# Reading the interface between a nanobody and Ecm15p

The surface this nanobody covered on its target, Ecm15p (ExtraCellular Mutant) from Desulfurella, combined one side of a helix with neighbouring strands and loops. Much of it was hydrophobic, with serines, threonines and the occasional basic side chain mixed in. All structures and binding effects described here came from computation, not measurement.

Target sequence: MAVCGITVIPIGTSSPSVSACIAKVVSLIKESSFKVMPTPIGTAIEGELEEILKLIPKVRDTIYSEGLNRVVMNVYIDERNDKQLTLKGKMESLENKLGGKV

Starting nanobody: EVQLLESGGGLVQPGGSLRLSCAASGFTFSFYAMSWVRQAPGKGPEWVSAIILYGSLWDYADSVKGRFTISRDNSKNTLYLQMNSLRAEDTAVYYCAKYPQPFIDYDDYRGQGTLVTVSS

A model of the two together, with the target as the first chain:
């Protein structure tokens, strides 16, 4: 199990709007079984790393289907093999360091 | 709430220069890609430029390449657009825009705009 942060930056569009492009990405991800959590630093996704990686080209293809020629994506991967990471556990650790729920 | 406030527009002669600024608040500016979009009278919006998280990746519409420079100062929460060699076709309202992120932002965020008029 991995926790992945993802950002999606469609480049060069004014029509369709950027939010319209992003809404299609949201729909694509909702069709998956991944657990998703918004965070202060981006959208976090919990799942098997190999399955999350299969999502990345589908996001790219969704953006290109809107007629764009460029997308920038940042993917942050956090995985360990000695215990299971969860989005809940990462948020609880942050909340403890901040002295409460964020 | 997200607030974006553009400034620096005005009347300028062809060949002139202007520097636009966008003051941002209500979000962690350094985490977001930013863009400039313009809308000429009677036209639809046109993407002008974008700058990515670390300021090291950027892109421009073909119509402004070599004349316009996007930059950002994360310590001041400010986005800039340096516009050189201005032409009449650059006349538009210029909007600063924050890129939405999936599952976080559900709409496009832009300011009220600043008018640039290029006329002799």
């Amino acid at each position: 199990m991995a926790v992945c942060g993802i950002t999606v930056i469609p480049i060069g569009t004014s029509s369709p709007s950027v939010s319209a492009c992003i809404a299609k990405v949201v729909s694509l991800i909702k069709e998956s079984s991944f657990k998703v959590m918004p965070t202060p630093i981006g959208t976090a996704i919990e799942g098997e790393l190999e399955e999350i990686l299969k999502l990345i080209p589908k996001v790219r293809d969704t953006i290109y289907s809107e007629g764009l020629n460029r997308v920038v994506m940042n993917v942050y991967i956090d995985e360990r093999n000695d215990k299971q990471l969860t989005l809940k556990g990462k948020m609880e650790s942050l909340e403890n360091k901040l002295g409460g729920k964020v | 709430e997200v607030q974006l406030l553009e400034s620096g527009g005005g009347l300028v002669q062809p060949g002139g220069s202007l520097r636009l600024s966008c003051a941002a608040s209500g979000f962690t500016f350094s985490f977001y890609a930013m863009s400039w979009v313009r809308q000429a009278p009677g036209k639809g919006p046109e993407w002008v430029s974008a700058i990515i998280l670390y300021g090291s990746l950027w892109d421009y519409a073909d119509s402004v390449k070599g004349r316009f420079t996007i930059s950002r100062d994360n310590s001041k929460n400010t986005l800039y657009l340096q516009m050189n060699s201005l032409r009449a076709e650059d006349t538009a309202v210029y909007y600063c825009a924050k890129y939405p992120q999936p599952f976080i932002d559900y709409d496009d965020y832009r300011g009220q705009g600043t008018l640039v008029t290029v006329s002799s």

Residues are numbered sequentially along each chain, without an antibody numbering scheme. At the start, the binder's CDR3 lay against the target's helix and strands, CDR2 reached Ile9, Ile11, Arg70 and Val72, and CDR1 and the framework touched the loops. Each variant was compared with its parent, the best design up to that point.

## F103M

F103M left the binder's predicted hold on the target far looser than the parent's. In CDR3, Phe103 had nestled against the target's helix residues Val26, Ile29 and Lys30 and strand residues Val36 and Thr43. The methionine variant could not be placed reliably. A flexible chain may be a poor substitute for a flat ring here.

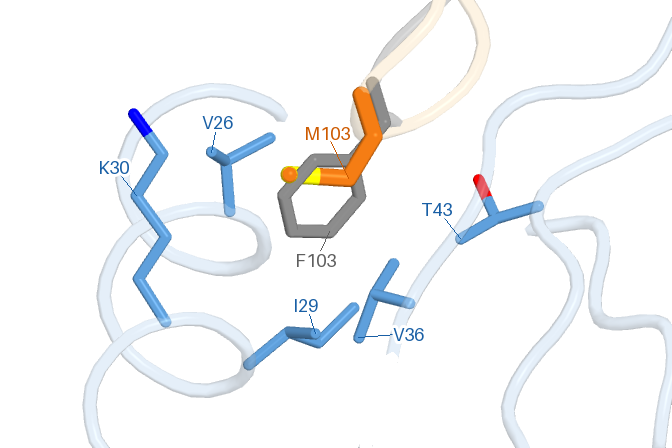
F103M beside target Val26, Ile29, Lys30, Val36 and Thr43, with the old side chain gray, the new one orange and target residues blue. Here and below, any dashes link polar atoms that lie close in one sampled model; the text counts only contacts that most of the models share.

## F103A

Predicted affinity for F103A was severely compromised. No dependable pose emerged, but alanine's methyl group presumably could not fill the space that the ring had occupied between the target's helix and strands.

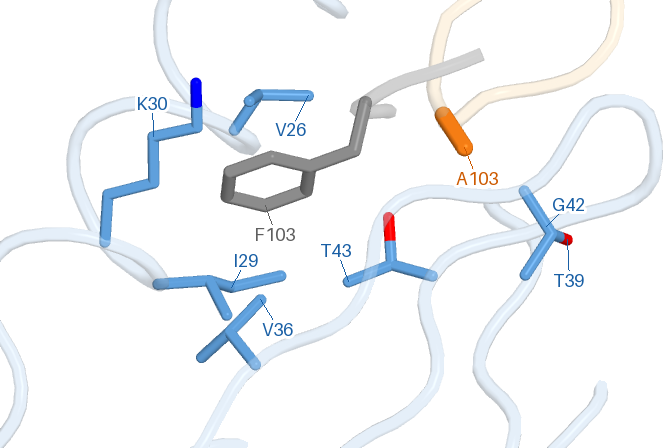
F103A with target residues including Val26, Ile29, Val36 and Thr43.

## Y99I

Next to the parent, the Y99I variant was predicted to bind better. CDR3's Tyr99 had touched target Ile9, Pro10 and Val18 and hydrogen-bonded to the Pro10 backbone. Isoleucine kept only the Ile9 contact. Meanwhile, binder Trp47 gained contact with target Thr13, and binder Asp108 formed a hydrogen bond to the Val18 backbone. The compact, beta-branched side chain may have let its surroundings settle closer. Y99I was carried forward.

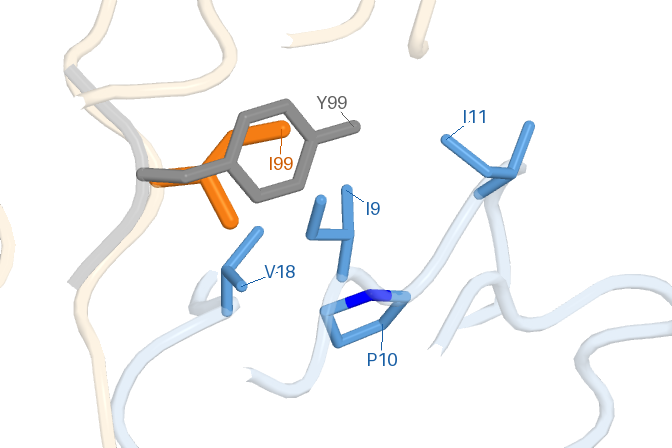
Y99I with target Ile9, Pro10, Ile11 and Val18.

## L57D

L57D left the modelled hold about as it was. In this parent, CDR2's Leu57 only grazed target Arg70, whereas aspartate formed a salt bridge with it. The cost of pulling water away from both charges may have cancelled their attraction. The parent kept leucine.

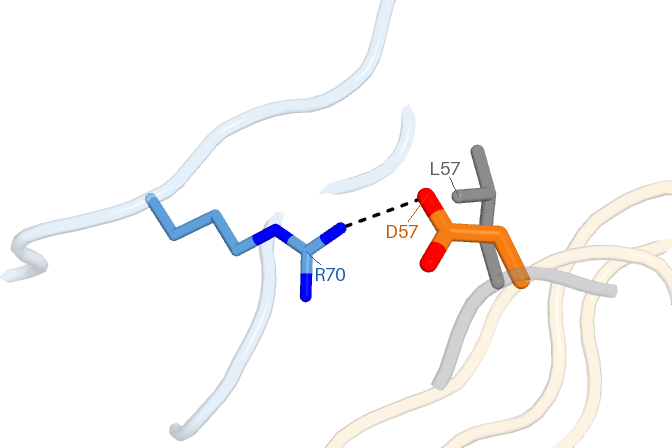
L57D with target Arg70.

## F103L

Computed affinity fell sharply with F103L, and the variant had no trustworthy binding pose. Leucine is hydrophobic but smaller than phenylalanine and not flat, which suggests that the target patch around Val26, Ile29 and Val36 was sensitive to shape.

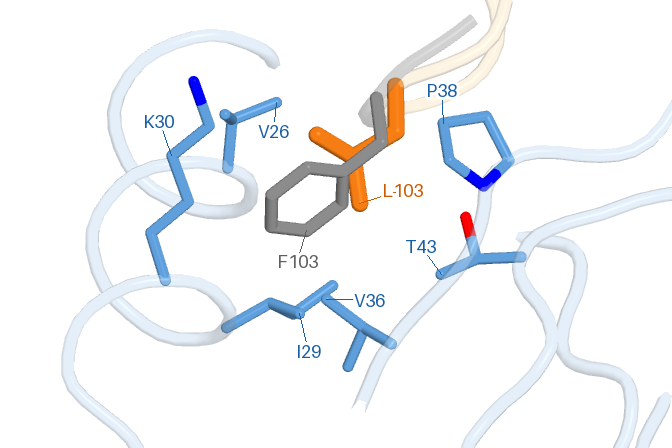
L103 in the F103L variant, with target residues including Val26, Ile29, Val36 and Pro38.

## L57I

The L57I variant was predicted to bind far worse than its parent. Leucine's glancing contact with target Arg70 gave way to an equally faint one with Val72, and binder Trp47 lost its contact with target Thr13. Branching next to the backbone may have shifted CDR2, but these small changes hardly explain so large a drop.

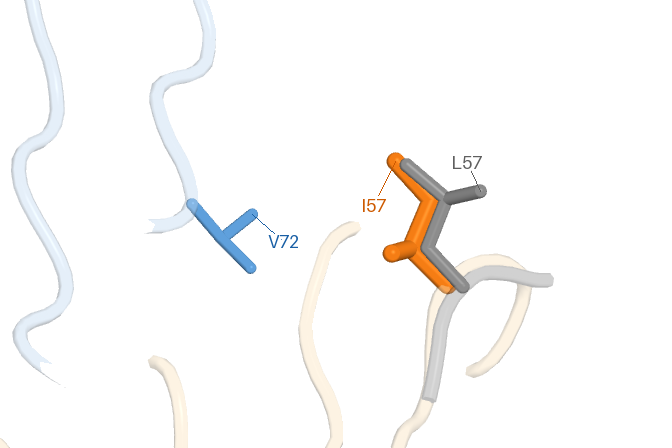
L57I with target Val72, the old binder overlaid on the new pose.

## P100I

P100I greatly loosened the expected hold. Pro100 in CDR3 had rested on Val18 and Ser19 of the target helix, and the variant's placement was too uncertain to assign new contacts. Proline restricts the backbone, so its loss may have cost the loop its shape.

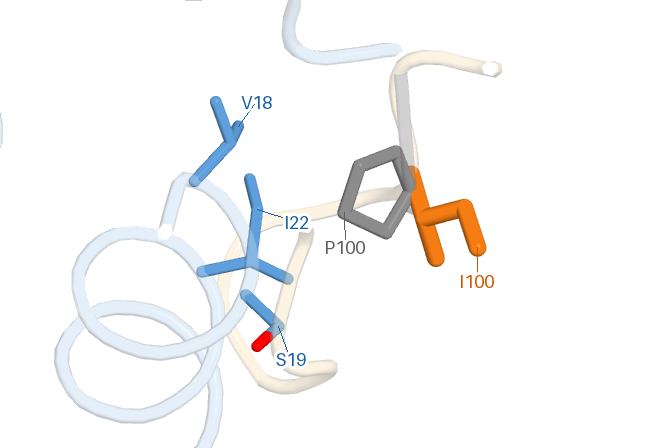
P100I overlaid on the earlier design's pose, with target Val18, Ser19 and Ile22.

## I104F

Modelled affinity for I104F was badly compromised. The binder's Ile104, also in CDR3, had fitted against target Pro38 and Gly42. A phenyl ring may have been too bulky there, though there was no reliable pose to confirm a clash.

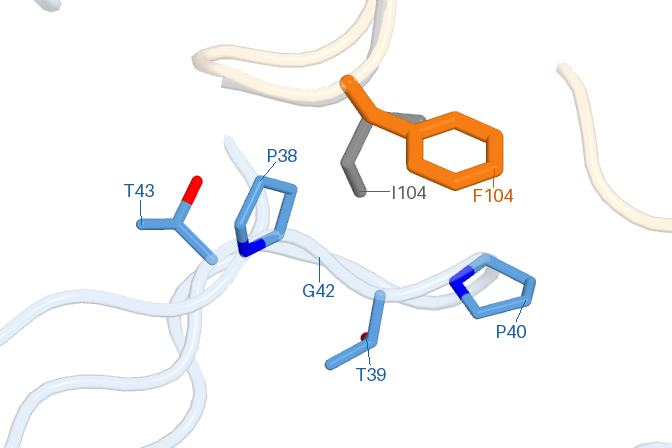
I104F with target Pro38, Thr39, Pro40, Gly42 and Thr43.

## F31Y

The F31Y variant was predicted to bind about as well as the parent. Either ring at this CDR1 position lay against target Pro40 and Ile41, so the added hydroxyl seemed to be tolerated without contributing. Phe31 stayed.

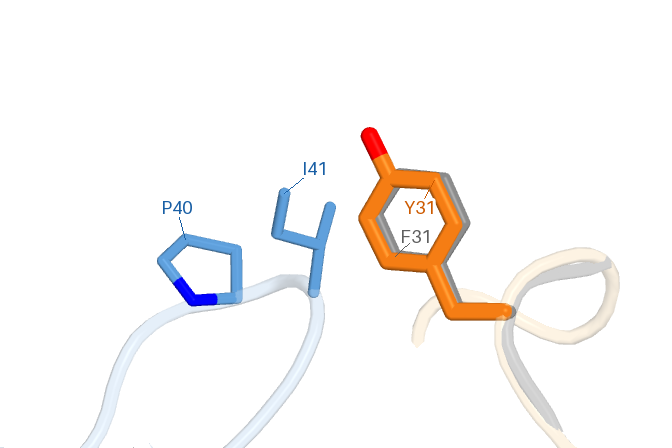
F31Y with target Pro40 and Ile41.

## D107K

D107K tightened the predicted hold. At this CDR3 position, aspartate and lysine alike only brushed target Ser19. Elsewhere, binder Trp47 lost contact with target Thr13, and binder Trp58 lost its backbone hydrogen bond to target Arg70. The contacts do not explain the gain, although reversing a charge between the binder's Asp105 and Asp108 might have eased repulsion within the loop. Y99I/D107K became the parent.

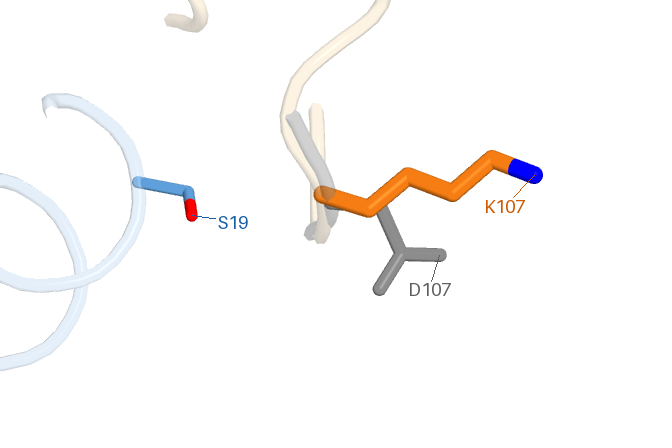
D107K with target Ser19.

## L57D on the Y99I/D107K parent

Computed affinity for L57D was essentially unaltered in this background too. Aspartate again replaced a faint contact with target Arg70 by a salt bridge, showing that an attractive-looking ion pair need not bring a net benefit. It was not kept.

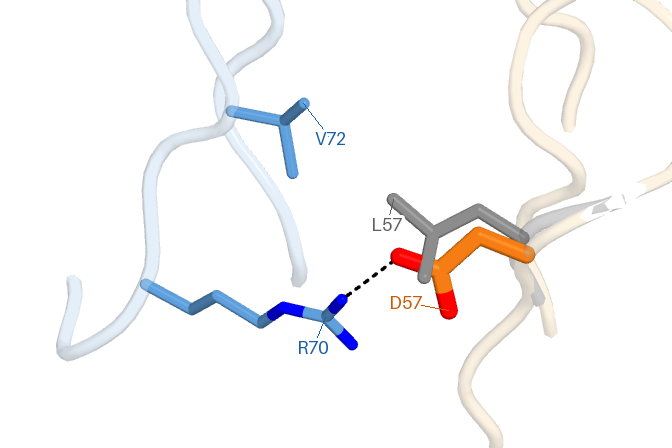
L57D with target Arg70 and Val72.

## Q101H

Compared with the parent, Q101H was expected to bind far worse. CDR3's Gln101 had lain along target Thr7 and Val8, hydrogen-bonding to the Val8 backbone. Histidine merely skimmed target Thr7, Ile22, Ile41 and Gly42. Binder Pro102 also lost target Val25, while binder Val37 picked up target Ser14. The ring probably could not reproduce the reach and bonding geometry of glutamine's amide.

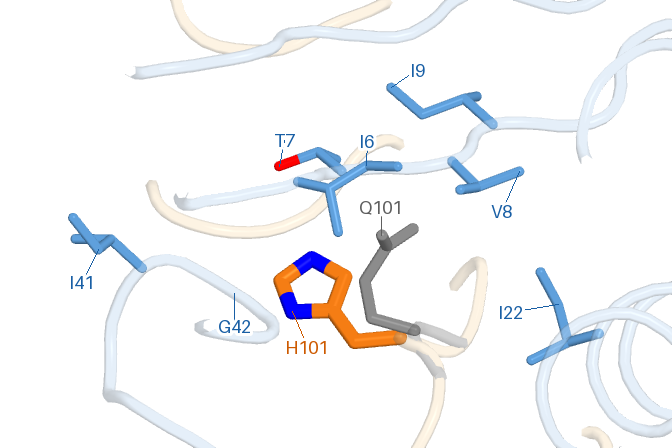
Q101H with target residues including Thr7, Val8, Ile22, Ile41 and Gly42.

## F103G

F103G left the modelled hold much looser. In place of the ring's close packing, glycine made only marginal contact with target Val26, Pro38, Thr39, Gly42 and Thr43.

The effects spread. Binder Phe31 let go of target Pro40, while binder Tyr32 hydrogen-bonded to that proline's backbone and met Ile41. Framework Pro45 traded its backbone bond to target Ser14 for contact with Pro16, and binder Gln101 lost target Thr7. Without its aromatic anchor, the nanobody apparently shifted into a poorer fit.

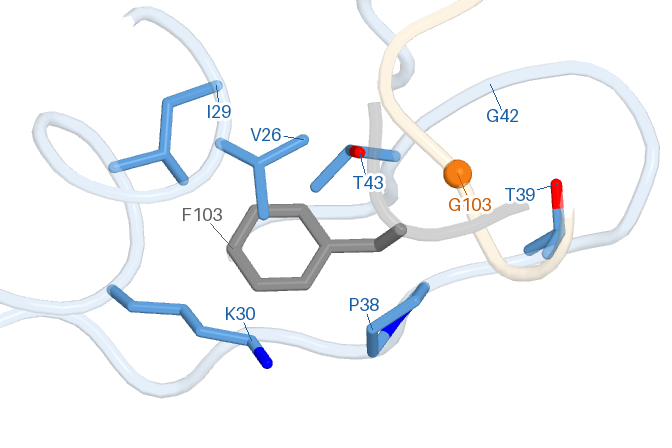
F103G with target residues including Val26, Pro38, Thr39, Gly42 and Thr43.

## I99L

Predicted affinity dropped steeply with I99L. The binder's Ile99 had pressed on target Ile9, whereas leucine leaned on Val18 instead. Binder Trp58 regained its backbone bond to target Arg70, but that did not compensate. Tyrosine and isoleucine had both reached Ile9, so losing that strand contact may have been the main cost.

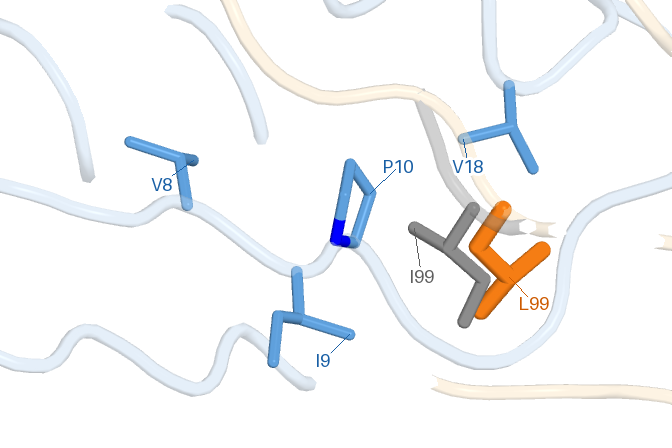
I99L with target Val8, Ile9, Pro10 and Val18.

## P102I

Next to the parent, the P102I variant was computed to bind far worse. Isoleucine preserved this CDR3 position's contacts with target Val8, Ile22 and Val25 but lost its backbone hydrogen bond to Thr43. The adjacent Gln101 also came away from target Thr7 and Val8, losing its hydrogen bond. Proline likely held the loop in the shape that both bonds required.

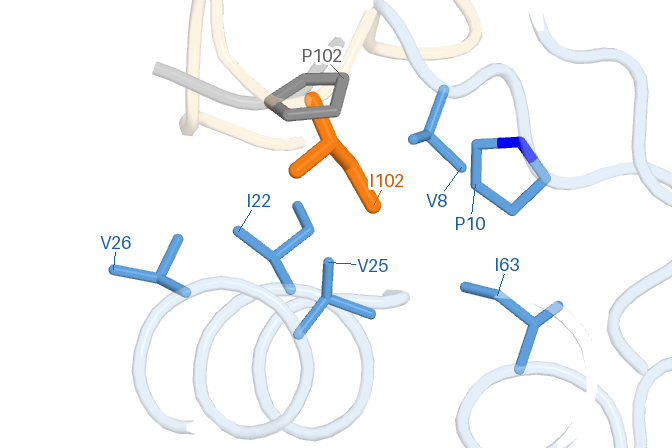
P102I with target residues including Val8, Ile22 and Val25, the old binder overlaid on the new pose.

## Y54D

Y54D made the predicted hold tighter than the parent's. Neither tyrosine nor aspartate at this CDR2 position touched the target consistently, but nearby binder Trp58 recovered its backbone hydrogen bond to target Arg70. That bond had also returned in much poorer variants, so it is an incomplete explanation, and the effect may have come through loop shape or charge. Y54D was kept.

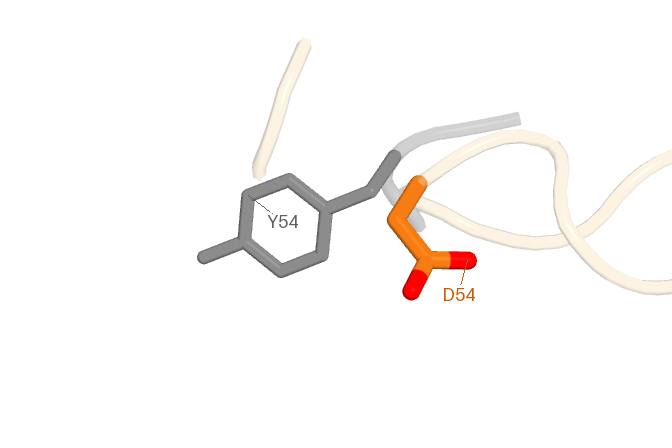
Y54D, with no target residue near enough to be drawn.

## Y54D/Y99I/D107K

The best design of the series carried Y54D/Y99I/D107K. It was predicted to bind far better than the starting nanobody, with moderate confidence in the modelled interface.

Its sequence: EVQLLESGGGLVQPGGSLRLSCAASGFTFSFYAMSWVRQAPGKGPEWVSAIILDGSLWDYADSVKGRFTISRDNSKNTLYLQMNSLRAEDTAVYYCAKIPQPFIDYKDYRGQGTLVTVSS

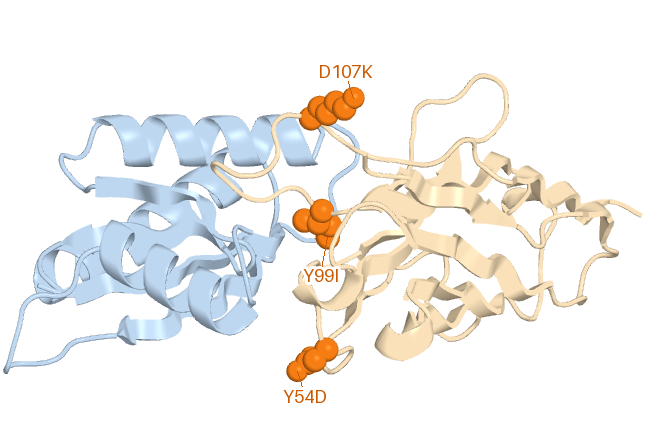
The whole complex, with the target pale blue, the binder pale orange and the Y54D/Y99I/D107K side chains as orange spheres.

## What Ecm15p wants from a binder

The predictions favored a precisely shaped, largely hydrophobic CDR3. That meant isoleucine at 99 against target Ile9, prolines at 100 and 102 along the helix, glutamine at 101 bonding to the target's Val8 backbone, phenylalanine at 103 between helix and strands, and isoleucine at 104 against target Pro38 and Gly42.

Around that core, binder position 31 accepted either phenylalanine or tyrosine, and 57 accepted leucine or aspartate. Aspartate at 54 and lysine at 107 were preferred despite little or no direct contact. Binder Trp47 covered the target's Ile11 loop, binder Asp59 paired with target Arg70, and binder Asp108 bonded to target Ser17 and Ser19, although none of these was varied.

The predictions argued against smaller or nonaromatic side chains at 103, replacing either proline with isoleucine, and introducing rings at 101 or 104. They also cautioned against treating leucine and isoleucine as interchangeable, since that swap carried a large predicted cost at both 57 and 99.